Fitting a nanobody to a DUF1858 domain-containing protein

The site on this DUF1858 domain-containing protein posed a problem of mixed chemistry. Leucine, methionine and phenylalanine side chains lay among histidines, a glutamate and polar backbone groups, mostly on helices. A binder had to cover the nonpolar surface while compensating any polar group that it cut off from water.

Target sequence: MAEKIADLNKTLYDLTAEYPELIDALFELGFMGVKNPVMRETHGKQMTVKTGCGHLGLDLKQVAAALRAKGFTVKE

Starting nanobody sequence: QLQLVESGGGLVQAGGSMRLSCAASGTISEYWVGWHRQAPGKQRELVAKIGGRVTIYDDSVKGRFTISRDNTKNTVYLQMNSLKVEDTAVYYCAARVWDGLTETYWGQGTQVTVSS

Backbone model:
Amino acid sequence: MAEKIADLNKTLYDLTAEYPELIDALFELGFMGVKNPVMRETHGKQMTVKTGCGHLGLDLKQVAAALRAKGFTVKE
Amino acid sequence: QLQLVESGGGLVQAGGSMRLSCAASGTISEYWVGWHRQAPGKQRELVAKIGGRVTIYDDSVKGRFTISRDNTKNTVYLQMNSLKVEDTAVYYCAARVWDGLTETYWGQGTQVTVSS
Repeated sequence: MAEKIADLNKTLYDLTAEYPELIDALFELGFMGVKNPVMRETHGKQMTVKTGCGHLGLDLKQVAAALRAKGFTVKE
Repeated sequence: QLQLVESGGGLVQAGGSMRLSCAASGTISEYWVGWHRQAPGKQRELVAKIGGRVTIYDDSVKGRFTISRDNTKNTVYLQMNSLKVEDTAVYYCAARVWDGLTETYWGQGTQVTVSS
């Protein structure tokens, strides 16, 4: 089985295209637009989880921990 | 254009409680929505915001204030407990697109006055 790698430096568009199961998780973590395909293809190409945490004041370590709990290896 | 209308402010004694409401003119599920306040002579500061299931509070209000939302009513609430005189301010509802990169929509504000 290939390892599931959530690279927090990828755009939200690329990350959710590679791992569609992350859409619901990222929505709950404050990246609400990822459920909207139009937003993924526009705003989601301009934002990563890492930069989004900076802009939104989110704790990157808490976001990473939530993704690890879903079975991902997280690259910060 | 998303419009935001605050209600619920007023005069309250120190130690008391108050609940603010913010009604939005449209769907808010893709917005970070929250509350800022501005005391006389001070800059507007974040009080609390909510996005998805995430809540963020200023340290000065943690444990006393609770932000929540009802997406079916397009309404955001701020429950304020154990109020202090220094909580006196105009409270503004704010909404910002989920990515945090666009301009913020603001309500007109509601006055909260905490008397000793």

All structures and effects on binding described here came from computational prediction, not from experiment. Residues are numbered sequentially along each chain, not by an antibody scheme. Each round made a substitution in the best nanobody so far, called the reference, and compared the variant with it.

Round 1 made G52M in the binder's CDR2 loop, where the glycine grazed target F27, E28 and M32. With G52M applied, predicted binding was greatly reduced. The variant could not be placed reliably on the target. Methionine may have lacked room, or the loop may have needed backbone angles that only glycine adopts easily.

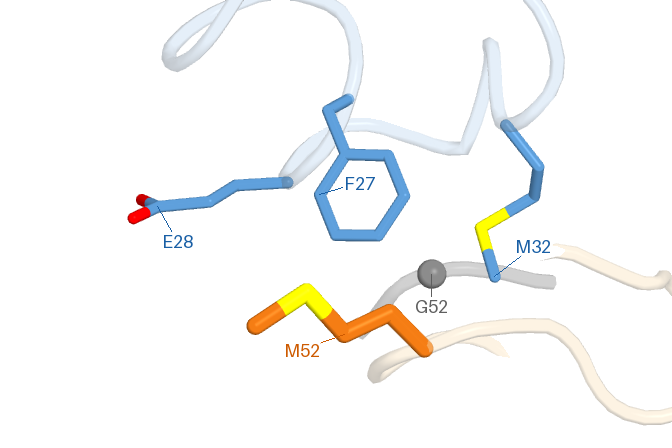
G52M is shown with the old residue in gray, the new side chain in orange and target F27, E28 and M32 in blue. Dashes in these pictures mark polar contacts in a single prediction; a bond that most other predictions lack is treated as absent in the text.

Round 2 made G51L at the adjacent glycine, which lay lightly against target E28, G30 and M32. The predicted change in binding was a large decrease. No dependable complex emerged, which suggested that this part of CDR2 was too confined for leucine.

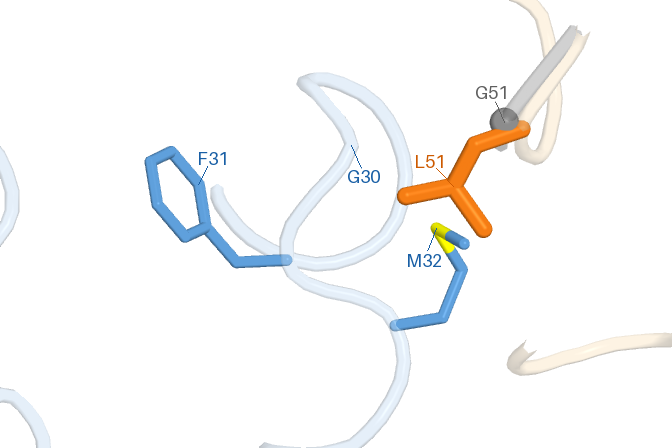
The G51L variant is laid onto the reference's pose beside target G30, F31 and M32.

Round 3 made K49L in CDR2, replacing a lysine that hydrogen-bonded to the backbone of target L56. Against the reference, the variant was predicted to bind far more weakly. Its position on the target was uncertain. A leucine side chain cannot donate a hydrogen bond, so the substitution probably removed a polar anchor.

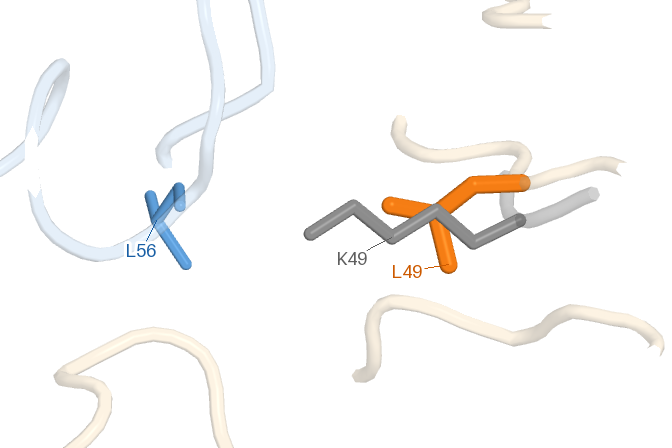
K49L is shown beside target L56.

Round 4 made E30V in CDR1, where the glutamate brushed target M32, N36 and M39. Upon E30V, the complex was expected to form about as readily, and the reference stood. Valine still brushed target M32 and M39, so the negative charge apparently contributed little in this design.

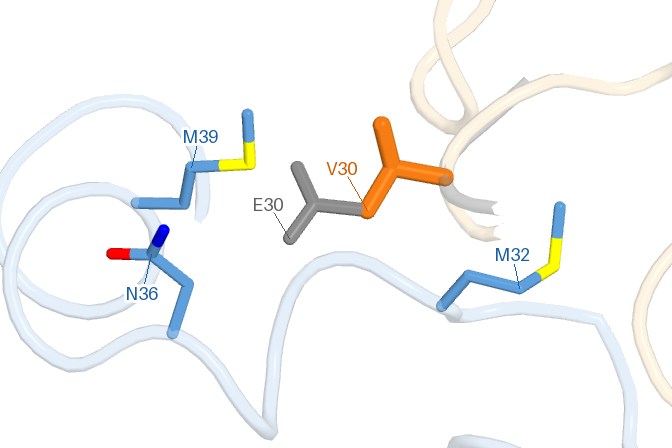
E30V is shown with target M32, N36 and M39.

Round 5 made V54F in CDR2, where the valine rested against target L29. With phenylalanine in place, modelled binding fell sharply. No bound arrangement could be trusted. Both side chains are nonpolar, so the likelier difficulty was the size and shape of the ring.

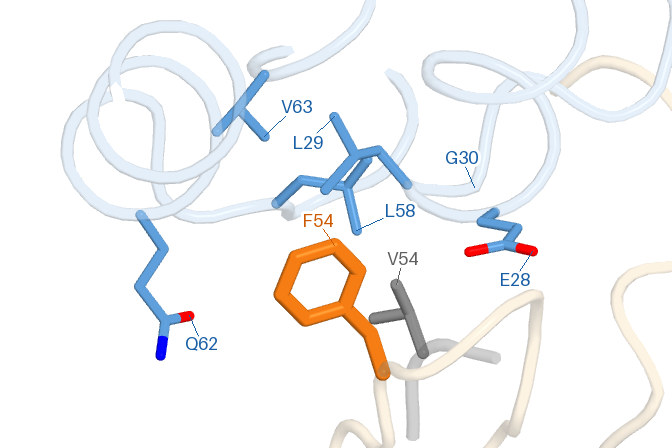
V54F is shown among target E28, L29, G30, L58, Q62 and V63.

Round 6 made G100V in CDR3, at a glycine that just reached target L56. The predicted change in binding was negligible, and the substitution was not kept. Valine grazed target H55. Binder D99 lost its hydrogen bond to target H43, and binder L101 shifted from target H55 to H43. Binder E30 and W98 gained contacts with target F27 and V34, respectively, perhaps offsetting the losses.

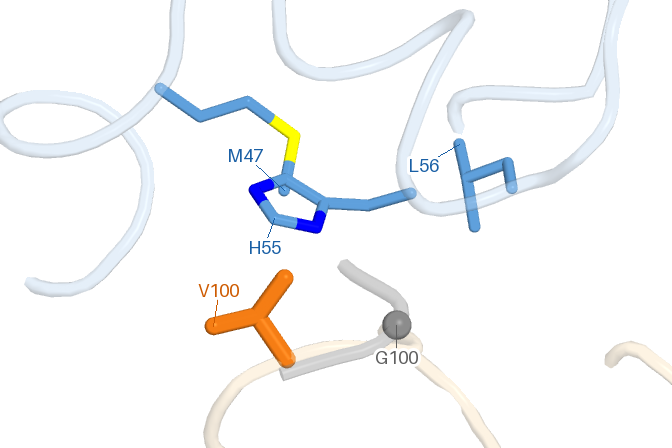
G100V is shown with target M47, H55 and L56.

Round 7 made R53S in CDR2. The arginine lay against target E28, forming both a salt bridge and a backbone-to-backbone hydrogen bond with it. Variant and reference were predicted to bind about equally, so the reference stayed. Serine preserved the packing and the backbone bond, and replaced the salt bridge with a hydrogen bond. The charge pair therefore seemed dispensable.

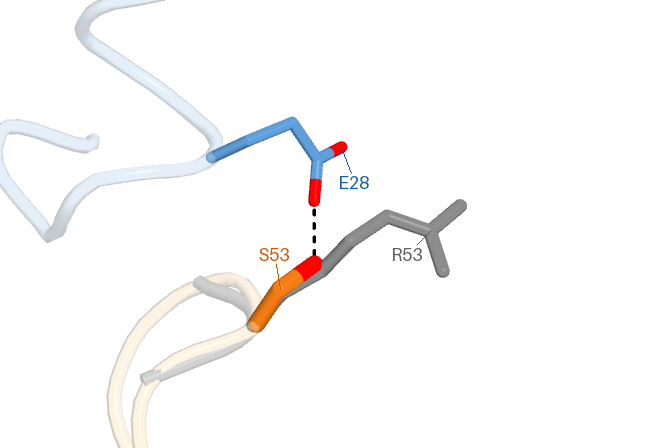
R53S is shown beside target E28.

Round 8 made G100S, returning to the glycine that skimmed target L56. Upon G100S, the complex was expected to form about as readily as before, and glycine was retained. Serine found no lasting partner. Binder W98 lost contact with target F31 and M32, and binder D99 lost its hydrogen bond to target H43. In possible compensation, binder V97 met target M32, binder D99 met target H55, and the backbone of binder L101 hydrogen-bonded to target H43.

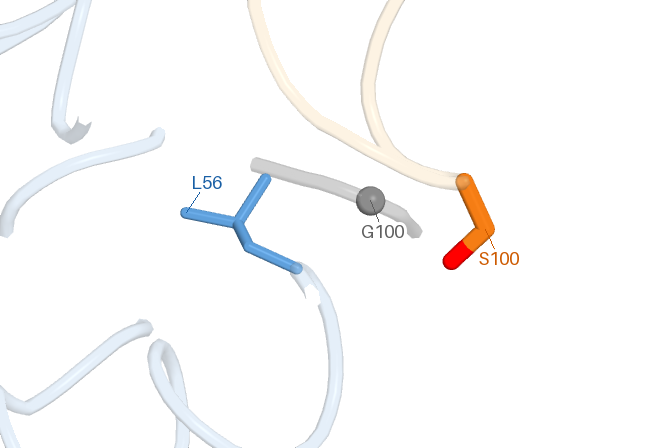
G100S is shown near target L56.

Round 9 made R53G, removing the side chain that paired with target E28. With R53G applied, predicted binding was enhanced, and the variant became the reference. The salt bridge and packing disappeared, but the backbone hydrogen bond remained, as it had with serine. The contacts alone did not explain the gain, although glycine may have let the loop make that bond with less strain.

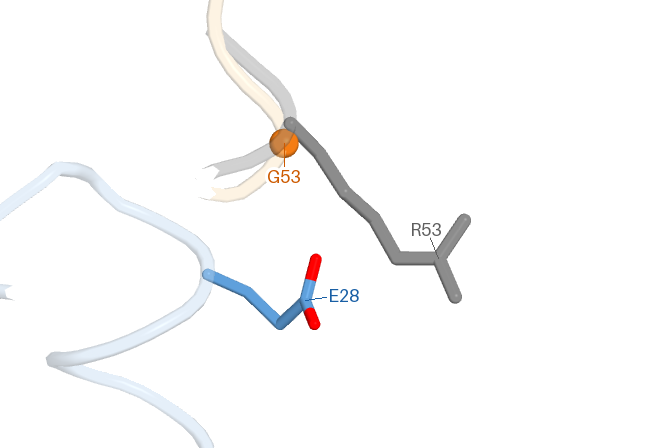
R53G is shown beside target E28.

Round 10 made Y31Q in CDR1, where the tyrosine had only marginal contact with target M32. The computed effect on binding was a decrease. Glutamine kept that marginal contact, but binder W98 left target M32 and picked up M39, while binder E30 gained target F27. The tyrosine may have acted indirectly, by helping to position CDR3.

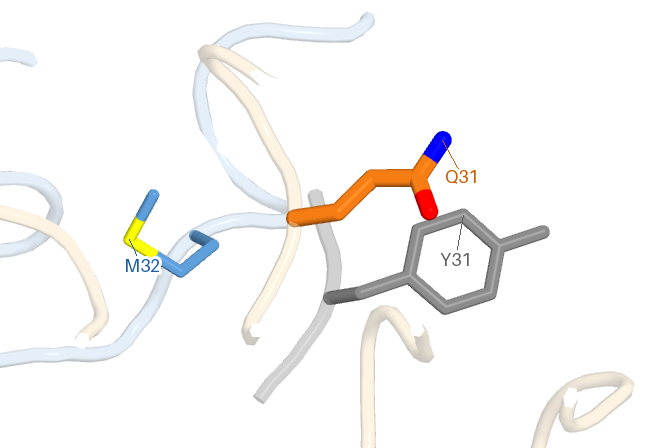
Y31Q is shown near target M32.

Round 11 made G52Y at the glycine bordering target F27, E28 and M32. Compared with the reference, the variant was predicted to bind far more weakly. It had no credible placement on the target. As with methionine, crowding or a distorted loop was a plausible cause.

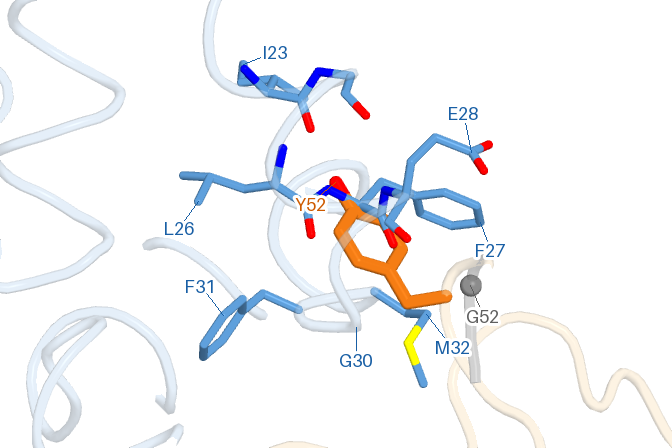
The G52Y variant is laid onto the reference's pose among target residues including F27, E28, F31 and M32.

Round 12 made I56T in CDR2, where the isoleucine lightly touched target L56, G57 and L58. Upon I56T, the complex was expected to form much less readily. Its geometry became uncertain, which such faint contacts did not explain. The smaller, more polar threonine may have given less support to the binder's own surface.

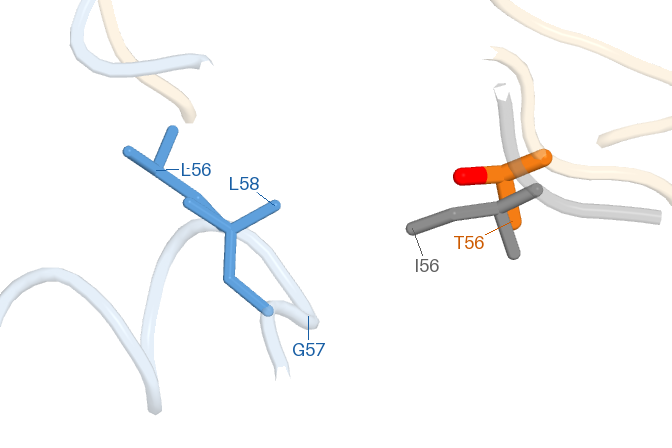
I56T is shown with target L56, G57 and L58.

Round 13 made T102S in CDR3, at a threonine with no persistent target contact. With serine there, predicted binding improved, and T102S joined R53G in the reference. Serine made no persistent contact either, so the interface offered no direct explanation.

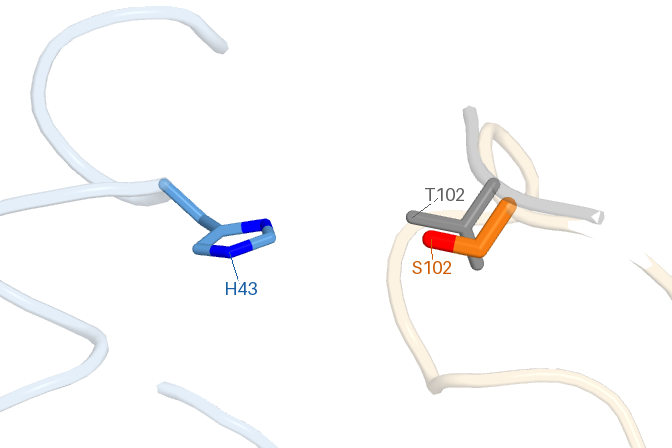
T102S is shown with target H43.

Round 14 made G52I, again at the glycine grazing target F27, E28 and M32. The predicted change in binding was a steep decrease. No reliable complex was obtained. Flexible, aromatic and branched side chains had now fared alike, pointing to a need for either small size or glycine's backbone freedom.

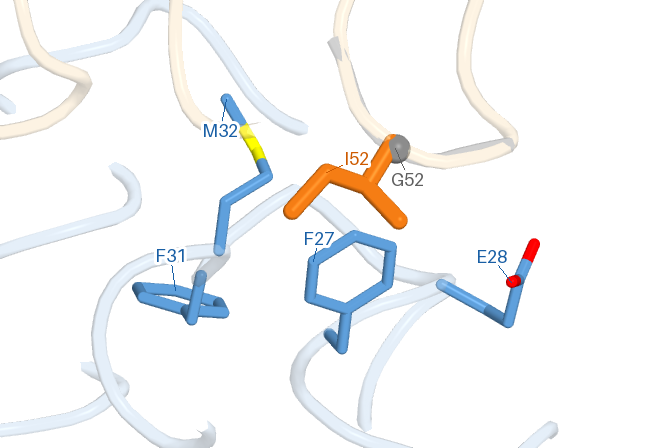
The G52I variant is laid onto the reference's pose beside target F27, E28, F31 and M32.

Round 15 made D99P in CDR3, where the aspartate hydrogen-bonded to target H43 and leaned on M47. Set against the reference, the variant was predicted to bind much more weakly. Proline lay against target L56 instead. Binder V97 and L101 gained contacts with target M39 and H43, respectively, but binder W98 lost target F31 and M32. Binder E30 also lost a hydrogen bond that it had by then formed with target N36. Proline's constrained backbone probably reshaped the loop.

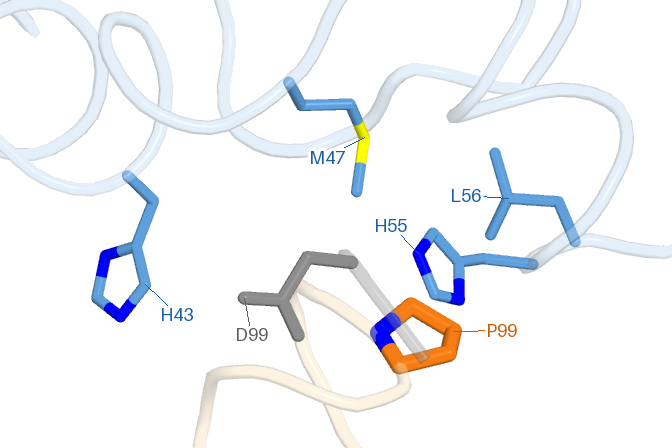
D99P is shown with target H43, M47, H55 and L56.

Round 16 made V97L in CDR3, at a valine that had no stable contact with the target. Upon V97L, the complex was expected to form far more readily, and this variant became the reference. Leucine packed against target M39 and H43, and binder E30 and W98 also closed onto target M39, although binder D99 lost its hydrogen bond to target H43. One additional carbon apparently gave the reach needed to complete a nonpolar cluster around the methionine.

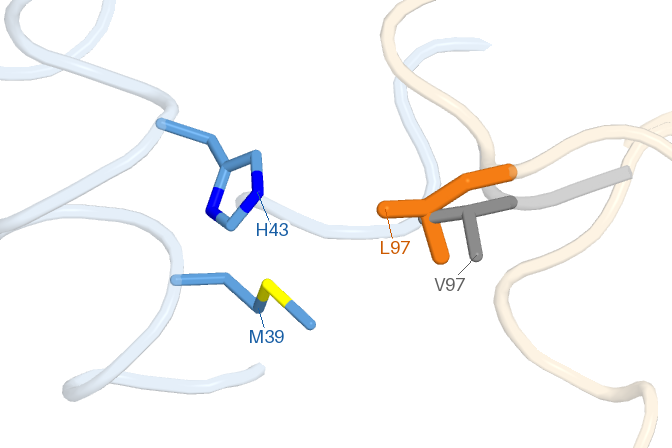
V97L is shown with target M39 and H43.

Round 17 made W32T in CDR1. The tryptophan covered target G30, M32, L56 and L58 and hydrogen-bonded to the backbone of that glycine. With W32T applied, predicted binding was severely reduced. The variant had no well-defined position on the target. Threonine was presumably too small to replace a ring that supplied both a broad nonpolar face and a hydrogen bond donor.

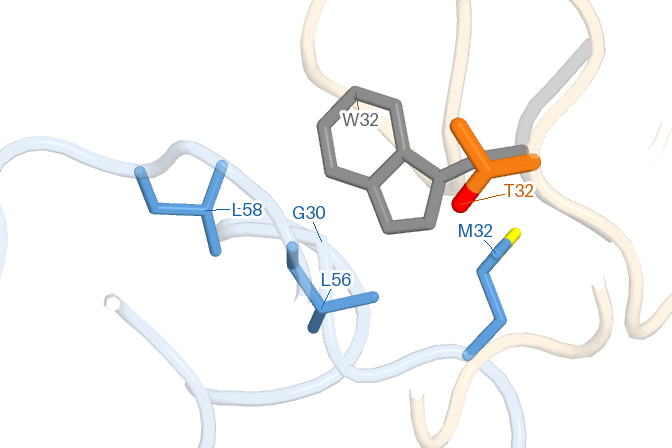
W32T is shown with target G30, M32, L56 and L58.

Round 18 made D99G, at an aspartate that now rested against target H43 and M47. The computed effect on binding was a large decrease. Glycine only skimmed target M47, and binder E30 lost both its hydrogen bond to target N36 and its packing against M39. Together with the proline result, this suggested that aspartate helped to hold the loop and its surroundings in register.

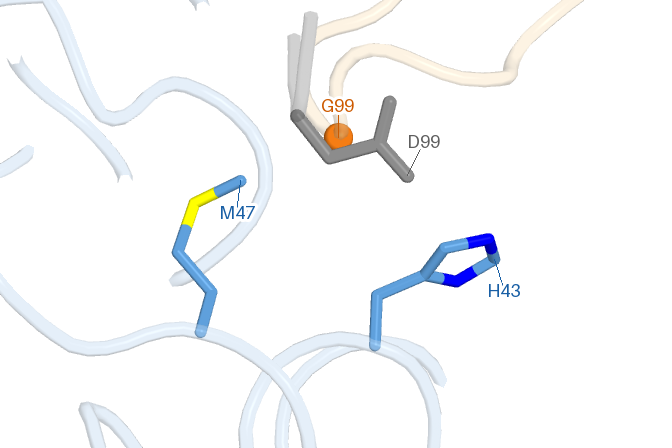
D99G is shown with target H43 and M47.

The best design overall carried R53G, V97L and T102S. It was predicted to bind far better than the starting nanobody, and its interface was modelled with confidence.

Final sequence: QLQLVESGGGLVQAGGSMRLSCAASGTISEYWVGWHRQAPGKQRELVAKIGGGVTIYDDSVKGRFTISRDNTKNTVYLQMNSLKVEDTAVYYCAARLWDGLSETYWGQGTQVTVSS

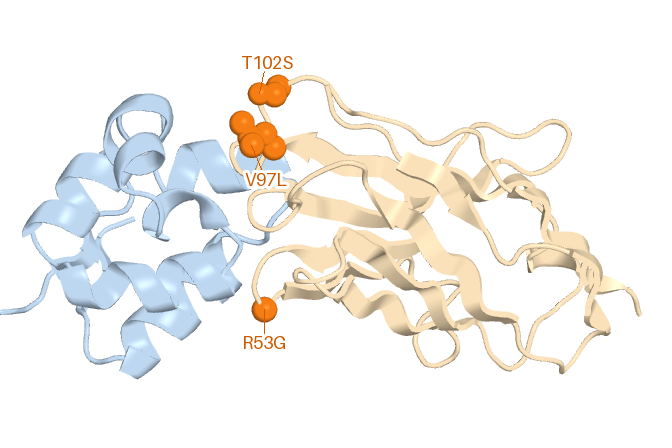
The whole final complex is shown with the target in pale blue, the binder in pale orange and the side chains that differ from the start as orange spheres.

For this target, the predictions favored broad nonpolar packing supported by hydrogen bonds to the target's backbone. Two binder tryptophans supplied much of the packing: W32 spanned target G30, M32, L56 and L58, while W98, which was never substituted, met target L12, F31, M32, G33, M39, H43 and M47. Binder position 97 did best with leucine, long enough to reach target M39 and H43. Binder V54 and L101 added contacts with target L29 and H55, respectively. The backbone of target G30, L56 and E28 was engaged by binder W32, K49 and G53, in that order, and binder E30 hydrogen-bonded to target N36. A salt bridge to target E28 appeared unnecessary.

Elsewhere in the binder, the predictions favored glycine at 51, 52 and 53, tyrosine at 31, isoleucine at 56, aspartate at 99 and serine at 102, while position 100 tolerated valine or serine. They argued against bulky side chains at 51 and 52, phenylalanine at 54, threonine at 56, proline or glycine at 99, and giving up the lysine at 49 or the tryptophan at 32.